# Shaping an antibody against a Pseudomonas winged helix-turn-helix protein

The antibody Fv studied here covers a mixed surface on a winged helix-turn-helix domain-containing protein from Pseudomonas. Its heavy chain lies over a largely hydrophobic patch, while its light chain faces positively charged arginines.

Target sequence: MDSTNQNINTCSTQSASIRSWLEAGKTITAGEALKQFSCFRLAARINDLRAEGMQISSRQIAVTNAQGKKVRVAEYELAKKVSA

Starting antibody: VH: QVQLVQSGAEVKKPGSSVKVSCKASGGTIRNFVISWVRQAPGQGLEWMGWIVSSYEAKNYAQKFQGRVIITADESSNTAYMELNSLKSEDTAVYYCAKGPLLQFDEDFFDDDYPNIIWGQGTMVTVSS VL: DIVLTQTPLSLPVSLGDQASISCRSSQSLVDSDGDNELHWYLQKPGQSPKLLIYKASNRASGVPDRFSGSGSGTDFTLKISRVEAEDLGVYFCSQNLDFATYTFGAGTKLELK

In silico complex, binder last:
């Protein structure tokens, strides 16, 4: 994406932000994606990134959401390289 | 029984700013998405942006990025839309609208069923 | 990004006629859950828009069964089986795929001949 203006928050800009986040070695949950990137549909963006060839793994974790409720959510991260 | 009541009509000069309020009753704004949509006289609907106050999350339409500021005050149960550097083409009726309820059981549920309520609209006229 | 094209832009009818309005999207509106995120609104003169149909084919609460929606992917249709005077106004299609952005069609004015 060749845009110098990164203040437009589309599905593709959300995917790019999440890609950079994961490539920096960080994990992400849906609540973090909404807070950090205004992304409502993290699972959809992860699916897009996997279709682009990213190796993304997930696991279930317990968190407290912004409403104070304890919930279990998927946490995503870049999978380890096997052949590095 | 959610209702959205907007502030009154405004007449503004080019180059000024306007801030329209949208007060919710019958529900708590931190629990749903608030969108802002405008309609110039005789024209179609134009989405401006949305806010989810409980997550401090916002998104703006490209056309308004840099000129629009959407905020919410949970203590007064009121959302706001501020449009800066007004031009005559900004003359329009400005609506707030309630989107779907947020549900956070195991992950974000996209329970995208329509419980969409619109405010009555606020006419903003920009003239010299 | 996502462009919605409505046809026709003006639809003159007599009361009792069947009416049909088309909305085409520049890209698929099927979300990650398999739902079509295409919705229909009616705006009567001097009023706020009101939701008629959500997710392509579901009638909103209180909407008469003479309204029906159909289609999937990129091509969608709203039909009114017997137009009544209260149905006159401007119909908009709208998308909110994955809640990223919202787009509206230009509108179809349903008006008496």
């Amino acid at each position: 994406m060749d845009s110098t203006n990164q203040n437009i928050n589309t599905c593709s800009t959300q995917s790019a932000s999440i890609r950079s986040w994961l490539e920096a070695g960080k994990t992400i949950t849906a609540g973090e994606a909404l807070k950090q990137f205004s992304c409502f549909r993290l699972a959809a963006r992860i699916n897009d990134l996997r279709a682009e060839g990213m190796q993304i793994s997930s696991r279930q974790i317990a968190v407290t959401n912004a409403q104070g409720k304890k919930v279990r959510v998927a946490e995503y991260e870049l999978a380890k390289k096997v052949s590095a | 029984q959610v209702q959205l009541v907007q502030s009154g009509a405004e007449v503004k000069k080019p180059g000024s700013s306007v801030k329209v309020s949208c007060k919710a009753s019958g529900g708590t704004i931190r629990n749903f998405v608030i969108s802002w949509v405008r309609q110039a006289p005789g024209q179609g609907l134009e989405w401006m942006g949305w806010i989810v106050s409980s997550y401090e999350a916002k998104n703006y339409a490209q056309k308004f990025q840099g000129r629009v500021i959407i905020t919410a005050d949970e203590s007064s149960n009121t959302a706001y839309m501020e449009l800066n550097s007004l031009k005559s083409e900004d003359t329009a009726v400005y609506y707030c609208a309630k989107g779907p309820l947020l549900q956070f059981d195991e992950d974000f549920f996209d329970d995208d069923y329509p419980n969409i309520i619109w405010g009555q609209g606020t006419m903003v006229t920009v003239s010299s | 990004d996502i462009v919605l094209t409505q046809t026709p832009l003006s639809l003159p009818v007599s009361l009792g006629d069947q009416a049909s309005i088309s909305c085409r999207s520049s890209q698929s509106l099927v979300d990650s859950d398999g739902d079509n995120e295409l919705h229909w609104y009616l705006q009567k003169p001097g009023q706020s828009p009101k939701l008629l149909i959500y997710k392509a084919s579901n009638r909103a609460s209180g909407v008469p069964d003479r309204f029906s929606g159909s289609g999937s992917g990129t091509d969608f249709t709203l039909k009114i089986s017997r137009v009544e005077a209260e149905d006159l106004g401007v119909y908009f299609c709208s998308q909110n795929l994955d809640f990223a952005t919202y787009t509206f069609g230009a509108g179809t004015k349903l008006e008496l001949k």

All structures and outcomes described here are computed predictions, not laboratory measurements. Numbering runs sequentially along each chain, and antibody residues are marked heavy or light. Each mutant is built from and compared with the baseline, the best design so far.

## Mutant 1

Q: What follows from changing heavy tryptophan 50 to valine (CDR-H2), light aspartate 35 to asparagine (CDR-L1) and light phenylalanine 99 to glycine (CDR-L3)?

A: The combination is expected to enhance affinity and becomes the baseline. Heavy Trp50 packed against target Ser38 and Phe40, and light Phe99 against Phe40. The valine makes no lasting contact, the glycine only grazes the target, and light position 35 stays uninvolved.

The antibody shifts, and light Asp31 gains a salt bridge to target Arg45 while light Asp33 loses its bridge to Arg41. Removing bulk may permit a better fit, but no single replacement can take the credit.

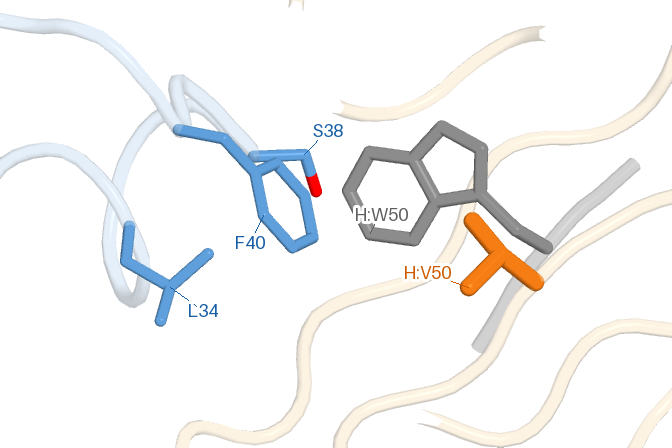
Heavy tryptophan 50 (gray) to valine (orange), with target Leu34, Ser38 and Phe40 in blue. Throughout, dashed lines are the polar contacts of just the one model drawn; some don't hold up in repeat predictions, and the text doesn't count them.

## Mutant 2

Q: How do heavy lysine 58 to phenylalanine (CDR-H2), heavy aspartate 110 to phenylalanine (CDR-H3) and light aspartate 31 to asparagine (CDR-L1) fare?

A: They are expected to reduce affinity sharply and are discarded. Light Asp31 formed salt bridges with target Arg41 and Arg45, whereas neutral asparagine merely brushes Arg41. Heavy position 58 keeps its backbone hydrogen bond to target Ser38, and heavy position 110 stays off the interface, making the lost charge pairing the likeliest cause.

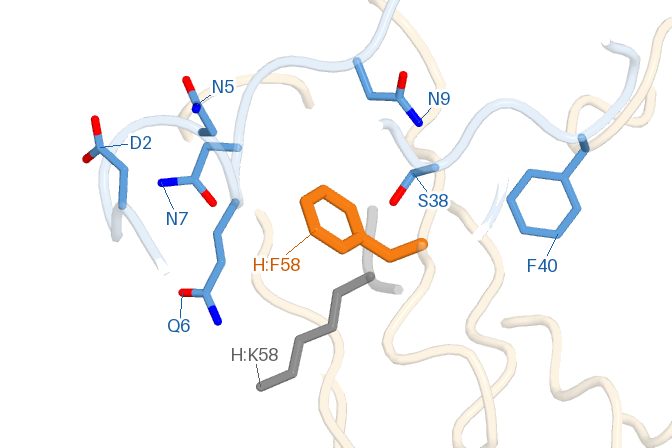
Heavy lysine 58 to phenylalanine, near target Asn9, Ser38 and Phe40.

## Mutant 3

Q: What does light asparagine 96 to glutamine (CDR-L3) do?

A: Predicted affinity is essentially unchanged, so the baseline stays. Either amide only skims target Arg41. The salt bridge from light Asp31 to target Arg45 disappears, but so does an unfavorable approach to target Asp48, which may compensate.

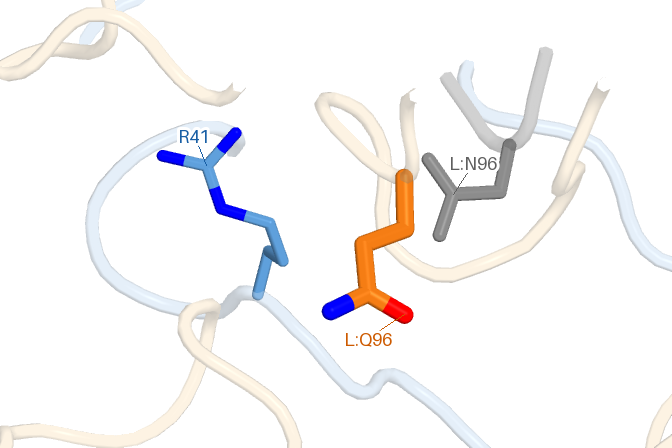
Light asparagine 96 to glutamine, beside target Arg41.

## Mutant 4

Q: What if heavy serine 54 to leucine (CDR-H2) accompanies light serine 32 to lysine (CDR-L1), light aspartate 98 to threonine and light glycine 99 to serine (both CDR-L3)?

A: A large reduction in affinity is expected, and none is kept. Light Ser32 hydrogen-bonded to target Asp48 and the Ala44 backbone, while the other positions made only glancing contact. Lysine might be repelled by nearby arginines, but the mutant cannot be placed reliably, so this is conjecture.

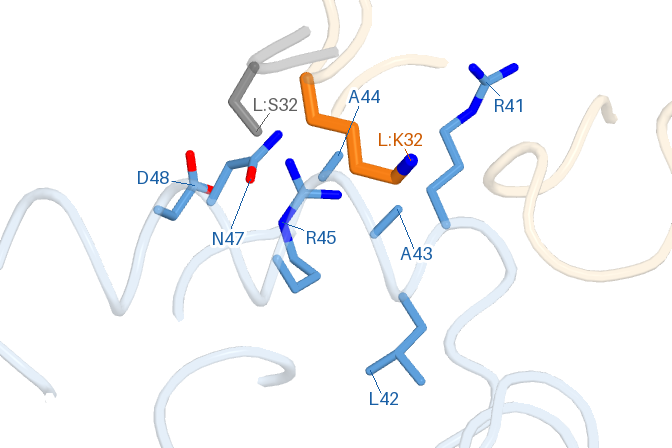
Light serine 32 to lysine, overlaid on the baseline pose near target Arg41, Ala44, Arg45 and Asp48.

## Mutant 5

Q: What comes of heavy serine 54 to glycine and heavy tyrosine 55 to phenylalanine (both CDR-H2), with heavy glutamate 106 to threonine (CDR-H3)?

A: This set is expected to reduce affinity and is dropped. Heavy Phe55 still packs against target Gly31, Leu34 and Lys35, but no longer Ala66. The other positions had only marginal contacts. The pose moves and heavy Asn31 leaves target Gln67, though which replacement is responsible is unclear.

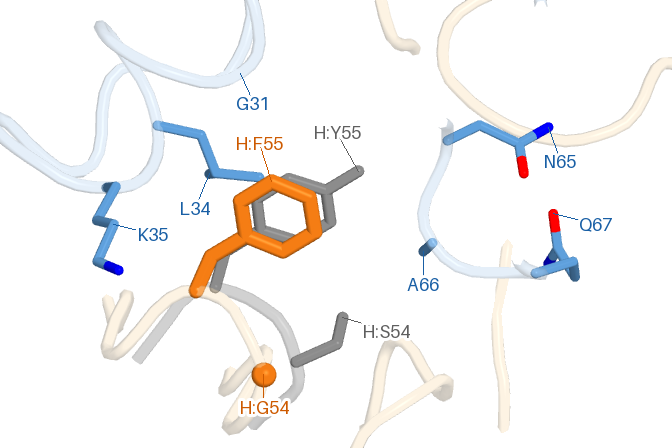
Heavy tyrosine 55 to phenylalanine and serine 54 to glycine, with target Gly31, Leu34, Lys35 and Ala66.

## Mutant 6

Q: How does heavy tyrosine 55 to phenylalanine behave alongside heavy arginine 30 to serine (CDR-H1) and heavy aspartate 105 to asparagine (CDR-H3)?

A: Expected affinity falls steeply, and the baseline stands. Heavy Tyr55 lay on the hydrophobic patch, while heavy Arg30 and Asp105 just reached target Ala66 and Ala30, respectively. No dependable pose emerges, so contacts cannot explain the loss.

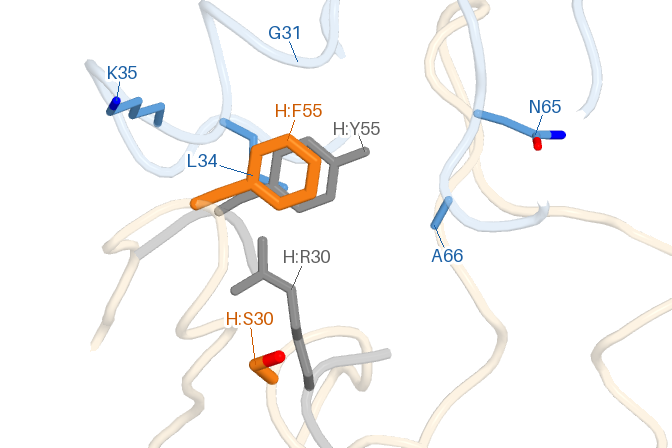
Heavy tyrosine 55 to phenylalanine and arginine 30 to serine, with target Gly31, Leu34 and Ala66.

## Mutant 7

Q: What happens with heavy serine 54 to glycine, heavy phenylalanine 109 to proline and heavy aspartate 110 to tyrosine (the latter two in CDR-H3), plus light serine 32 to aspartate?

A: Together they are expected to reduce affinity and are set aside. The heavy positions had little or no contact. In a shifted pose, light Asp32 keeps the hydrogen bond to the target Ala44 backbone but loses that to Asp48, plausibly because the carboxylates repel. Proline could also reshape CDR-H3.

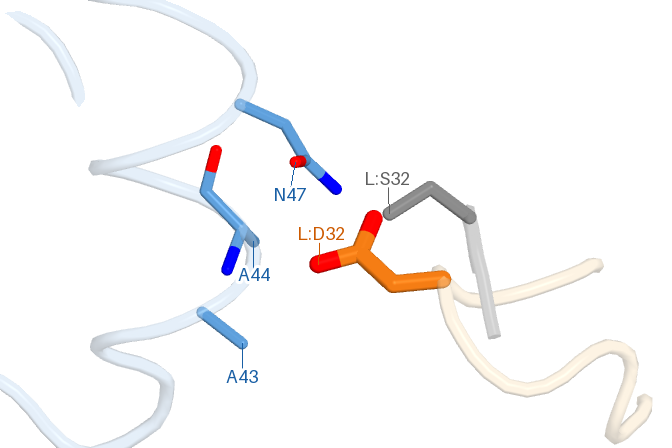
Light serine 32 to aspartate near target Ala43, Ala44 and Asn47, with the baseline overlaid on the new pose.

## Mutant 8

Q: What is the effect of light glycine 99 to leucine alone?

A: Affinity is expected to decline, so glycine remains. Glycine grazed target Phe40 and Arg41, and leucine grazes only Phe40. The antibody moves, separating light Ser32 from target Asp48 and light Asp31 from target Arg45. The added bulk seems to displace CDR-L1 without providing useful packing.

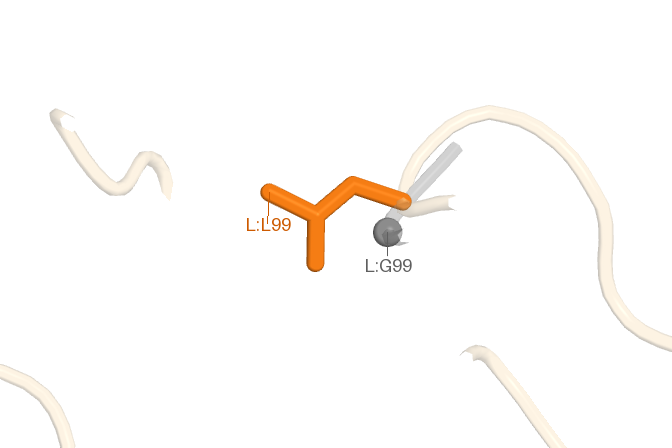
Light glycine 99 to leucine, with the baseline overlaid on the new pose and no target residue close enough to draw.

## Mutant 9

Q: And light glutamate 37 to tyrosine (CDR-L1)?

A: This replacement is expected to enhance affinity and is carried forward. Glutamate packed against target Arg41 and formed a salt bridge with it. Tyrosine keeps the packing and offers a hydrogen bond instead, and its ring may suit arginine's flat, charged tip. Elsewhere, heavy Val33 regains target Phe40, and heavy Glu56 pairs with target Lys35.

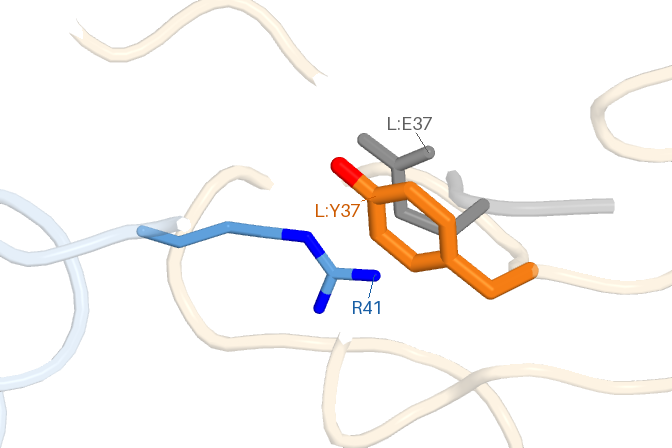
Light glutamate 37 to tyrosine, beside target Arg41.

## Mutant 10

Q: Where do heavy glutamate 56 to glutamine and heavy lysine 58 to asparagine (both CDR-H2), heavy phenylalanine 104 to isoleucine (CDR-H3) and light asparagine 96 to tryptophan lead?

A: They are expected to reduce affinity greatly and are not retained. As the pose shifts, heavy position 56 loses its salt bridge to target Lys35, and heavy position 104 its packing against target Ala30, Gly31 and Leu34. Backbone hydrogen bonds from heavy position 58 to target Ser38 and light position 96 to target Arg41 also vanish. Any of these losses could contribute.

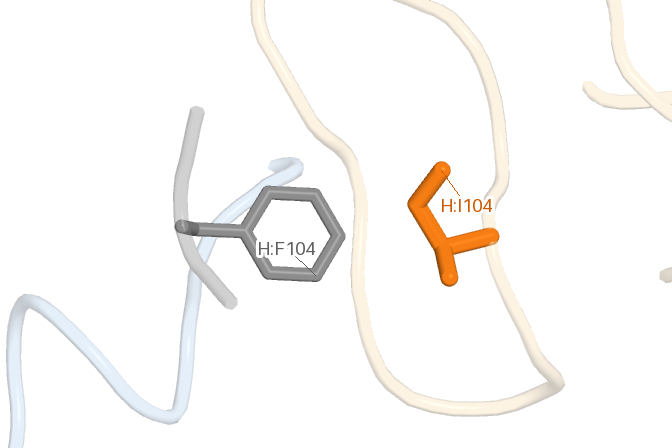
Heavy phenylalanine 104 to isoleucine, with the baseline overlaid on the new pose and no target residue in drawing range.

## Mutant 11

Q: What results from heavy valine 50 to tryptophan, heavy tyrosine 55 to phenylalanine, light valine 30 to leucine (CDR-L1) and light aspartate 98 to asparagine?

A: Enhanced affinity is expected, and all four enter the baseline. Where valine made no stable contact, the restored heavy Trp50 packs against target Leu34, Ser38 and Phe40. Light Asn98 keeps aspartate's contacts and adds a hydrogen bond to the target Asn9 backbone. Heavy Phe55 retains target Gly31 and Leu34 but loses Ala66, and light position 30 remains out of contact.

The pose shifts, and light Ser32 gains a hydrogen bond to target Arg45. Better coverage of the hydrophobic patch may help, although no replacement is tested alone.

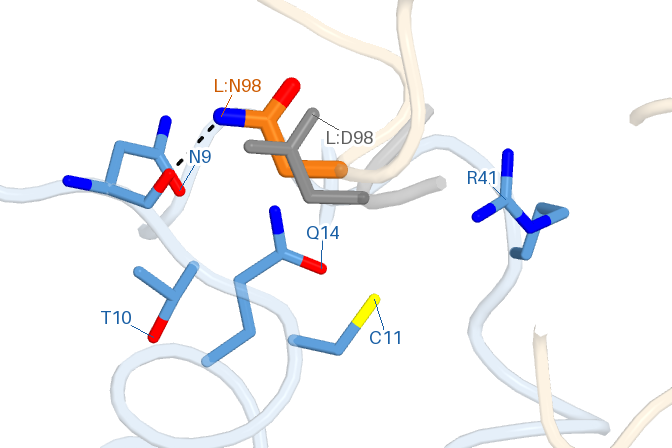
Light aspartate 98 to asparagine, with target Asn9, Thr10 and Gln14.

## Mutant 12

Q: How does heavy isoleucine 116 to methionine (CDR-H3) compare?

A: Expected affinity holds steady, and isoleucine stays. Neither side chain engages the target, which probably explains the indifference.

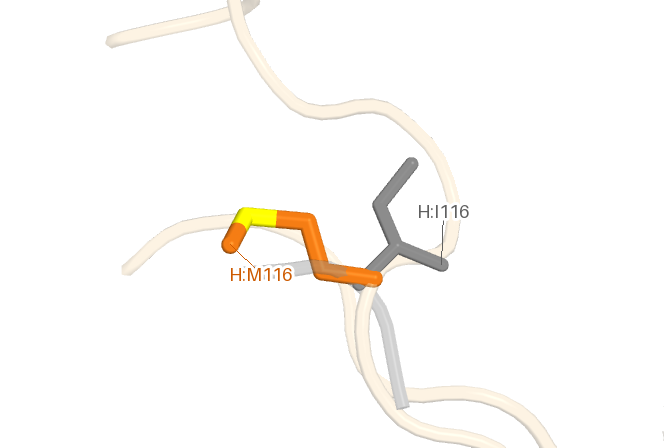
Heavy isoleucine 116 to methionine, with no target residue near enough to show.

## Mutant 13

Q: What about heavy serine 54 to asparagine, heavy phenylalanine 104 to isoleucine and light tyrosine 37 to histidine?

A: Little change in affinity is predicted, so the baseline is kept. Light His37 packs against target Arg41 as tyrosine did and hydrogen-bonds to it, suggesting that another polar ring can serve. Heavy position 54 still only brushes target Ala66. In this baseline, heavy Phe104 has no persistent contact to lose, and isoleucine adds none.

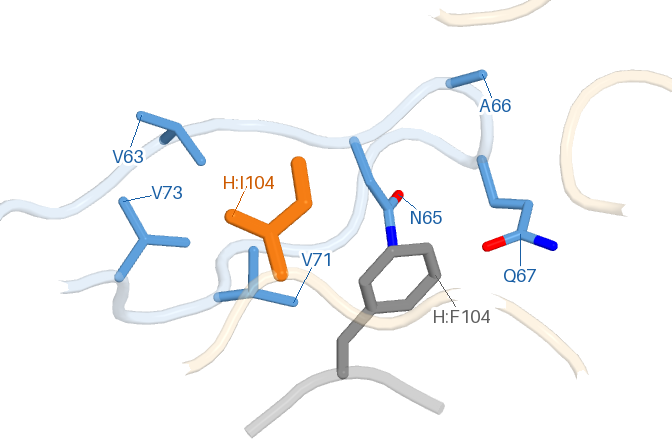
Heavy phenylalanine 104 to isoleucine, near target Asn65, Gln67, Val71 and Val73.

## Mutant 14

Q: What does heavy phenylalanine 104 to proline bring?

A: It is expected to leave affinity about the same and is not adopted. Proline lightly touches target Asn65, Val71 and Val73, and heavy Phe109 gains packing against target Phe40. The disengaged aromatic ring at heavy position 104 appears dispensable here.

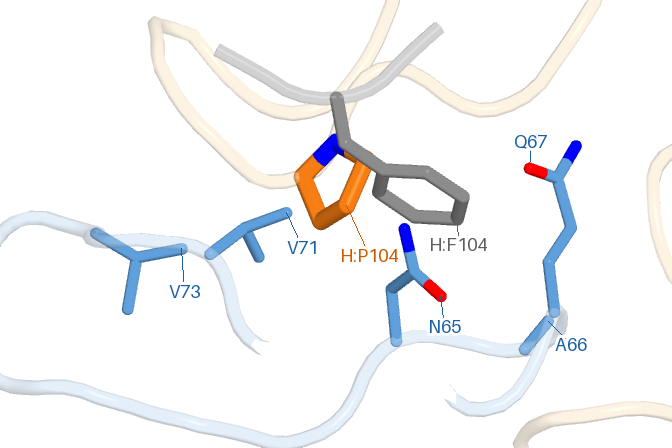
Heavy phenylalanine 104 to proline, near target Asn65, Val71 and Val73.

## Mutant 15

Q: How do heavy phenylalanine 55 to leucine, heavy phenylalanine 104 to leucine and light aspartate 31 to histidine play out?

A: They are expected to reduce affinity severely, leaving the baseline in place. Heavy Phe55 rested on target Gly31 and Leu34, and light Asp31 bridged target Arg41 and Arg45. Losing that negative charge is a plausible cause, as in mutant 2, but the lost ring may matter too, and the new pose is too uncertain to interpret.

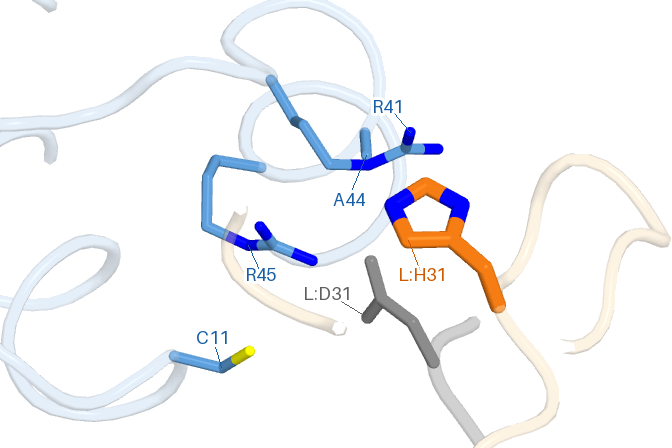
Light aspartate 31 to histidine, with target Arg41, Ala44 and Arg45.

## What this target wants from a binder

Mutant 11 is the best design overall, with predicted affinity far above the start. It carries heavy Phe55 and light Leu30, Asn35, Tyr37, Asn98 and Gly99, with heavy Trp50 restored.

Final antibody: VH: QVQLVQSGAEVKKPGSSVKVSCKASGGTIRNFVISWVRQAPGQGLEWMGWIVSSFEAKNYAQKFQGRVIITADESSNTAYMELNSLKSEDTAVYYCAKGPLLQFDEDFFDDDYPNIIWGQGTMVTVSS VL: DIVLTQTPLSLPVSLGDQASISCRSSQSLLDSDGNNYLHWYLQKPGQSPKLLIYKASNRASGVPDRFSGSGSGTDFTLKISRVEAEDLGVYFCSQNLNGATYTFGAGTKLELK

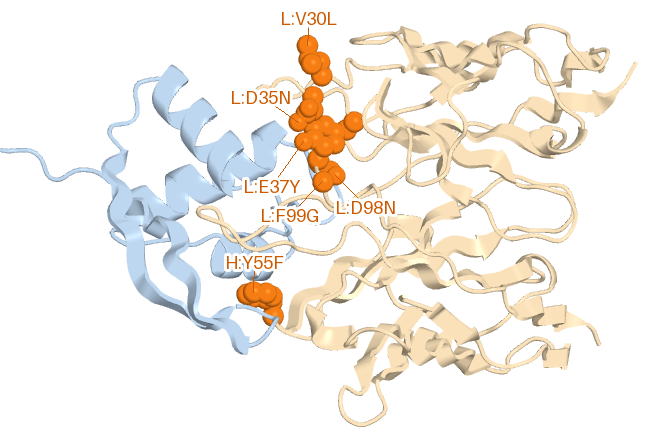
The final complex, with the target pale blue, the antibody pale orange and side chains that differ from the start as orange spheres.

The predictions favor aromatic and hydrophobic cover over target Gly31, Leu34 and Phe40, supplied by heavy Trp50, Phe55 and Phe109 and smaller nonpolar neighbors. At the patch's edge, acidic heavy Glu56 meets target Lys35.

Around target Arg41 and Arg45, they favor an acid at light position 31 and a polar ring at light position 37. They also favor a small hydrogen-bond donor, light Ser32, facing target Asp48, and glycine over leucine at light position 99. The amide of light Asn98 fits against target Asn9 and Thr10. Heavy positions 104 and 116 tolerate the replacements tried in the final design.

The predictions argue against adding bulk at light position 99. Less directly, since the evidence comes from combined replacements, they discourage neutralizing light Asp31 or heavy Glu56 and placing either charge at light position 32.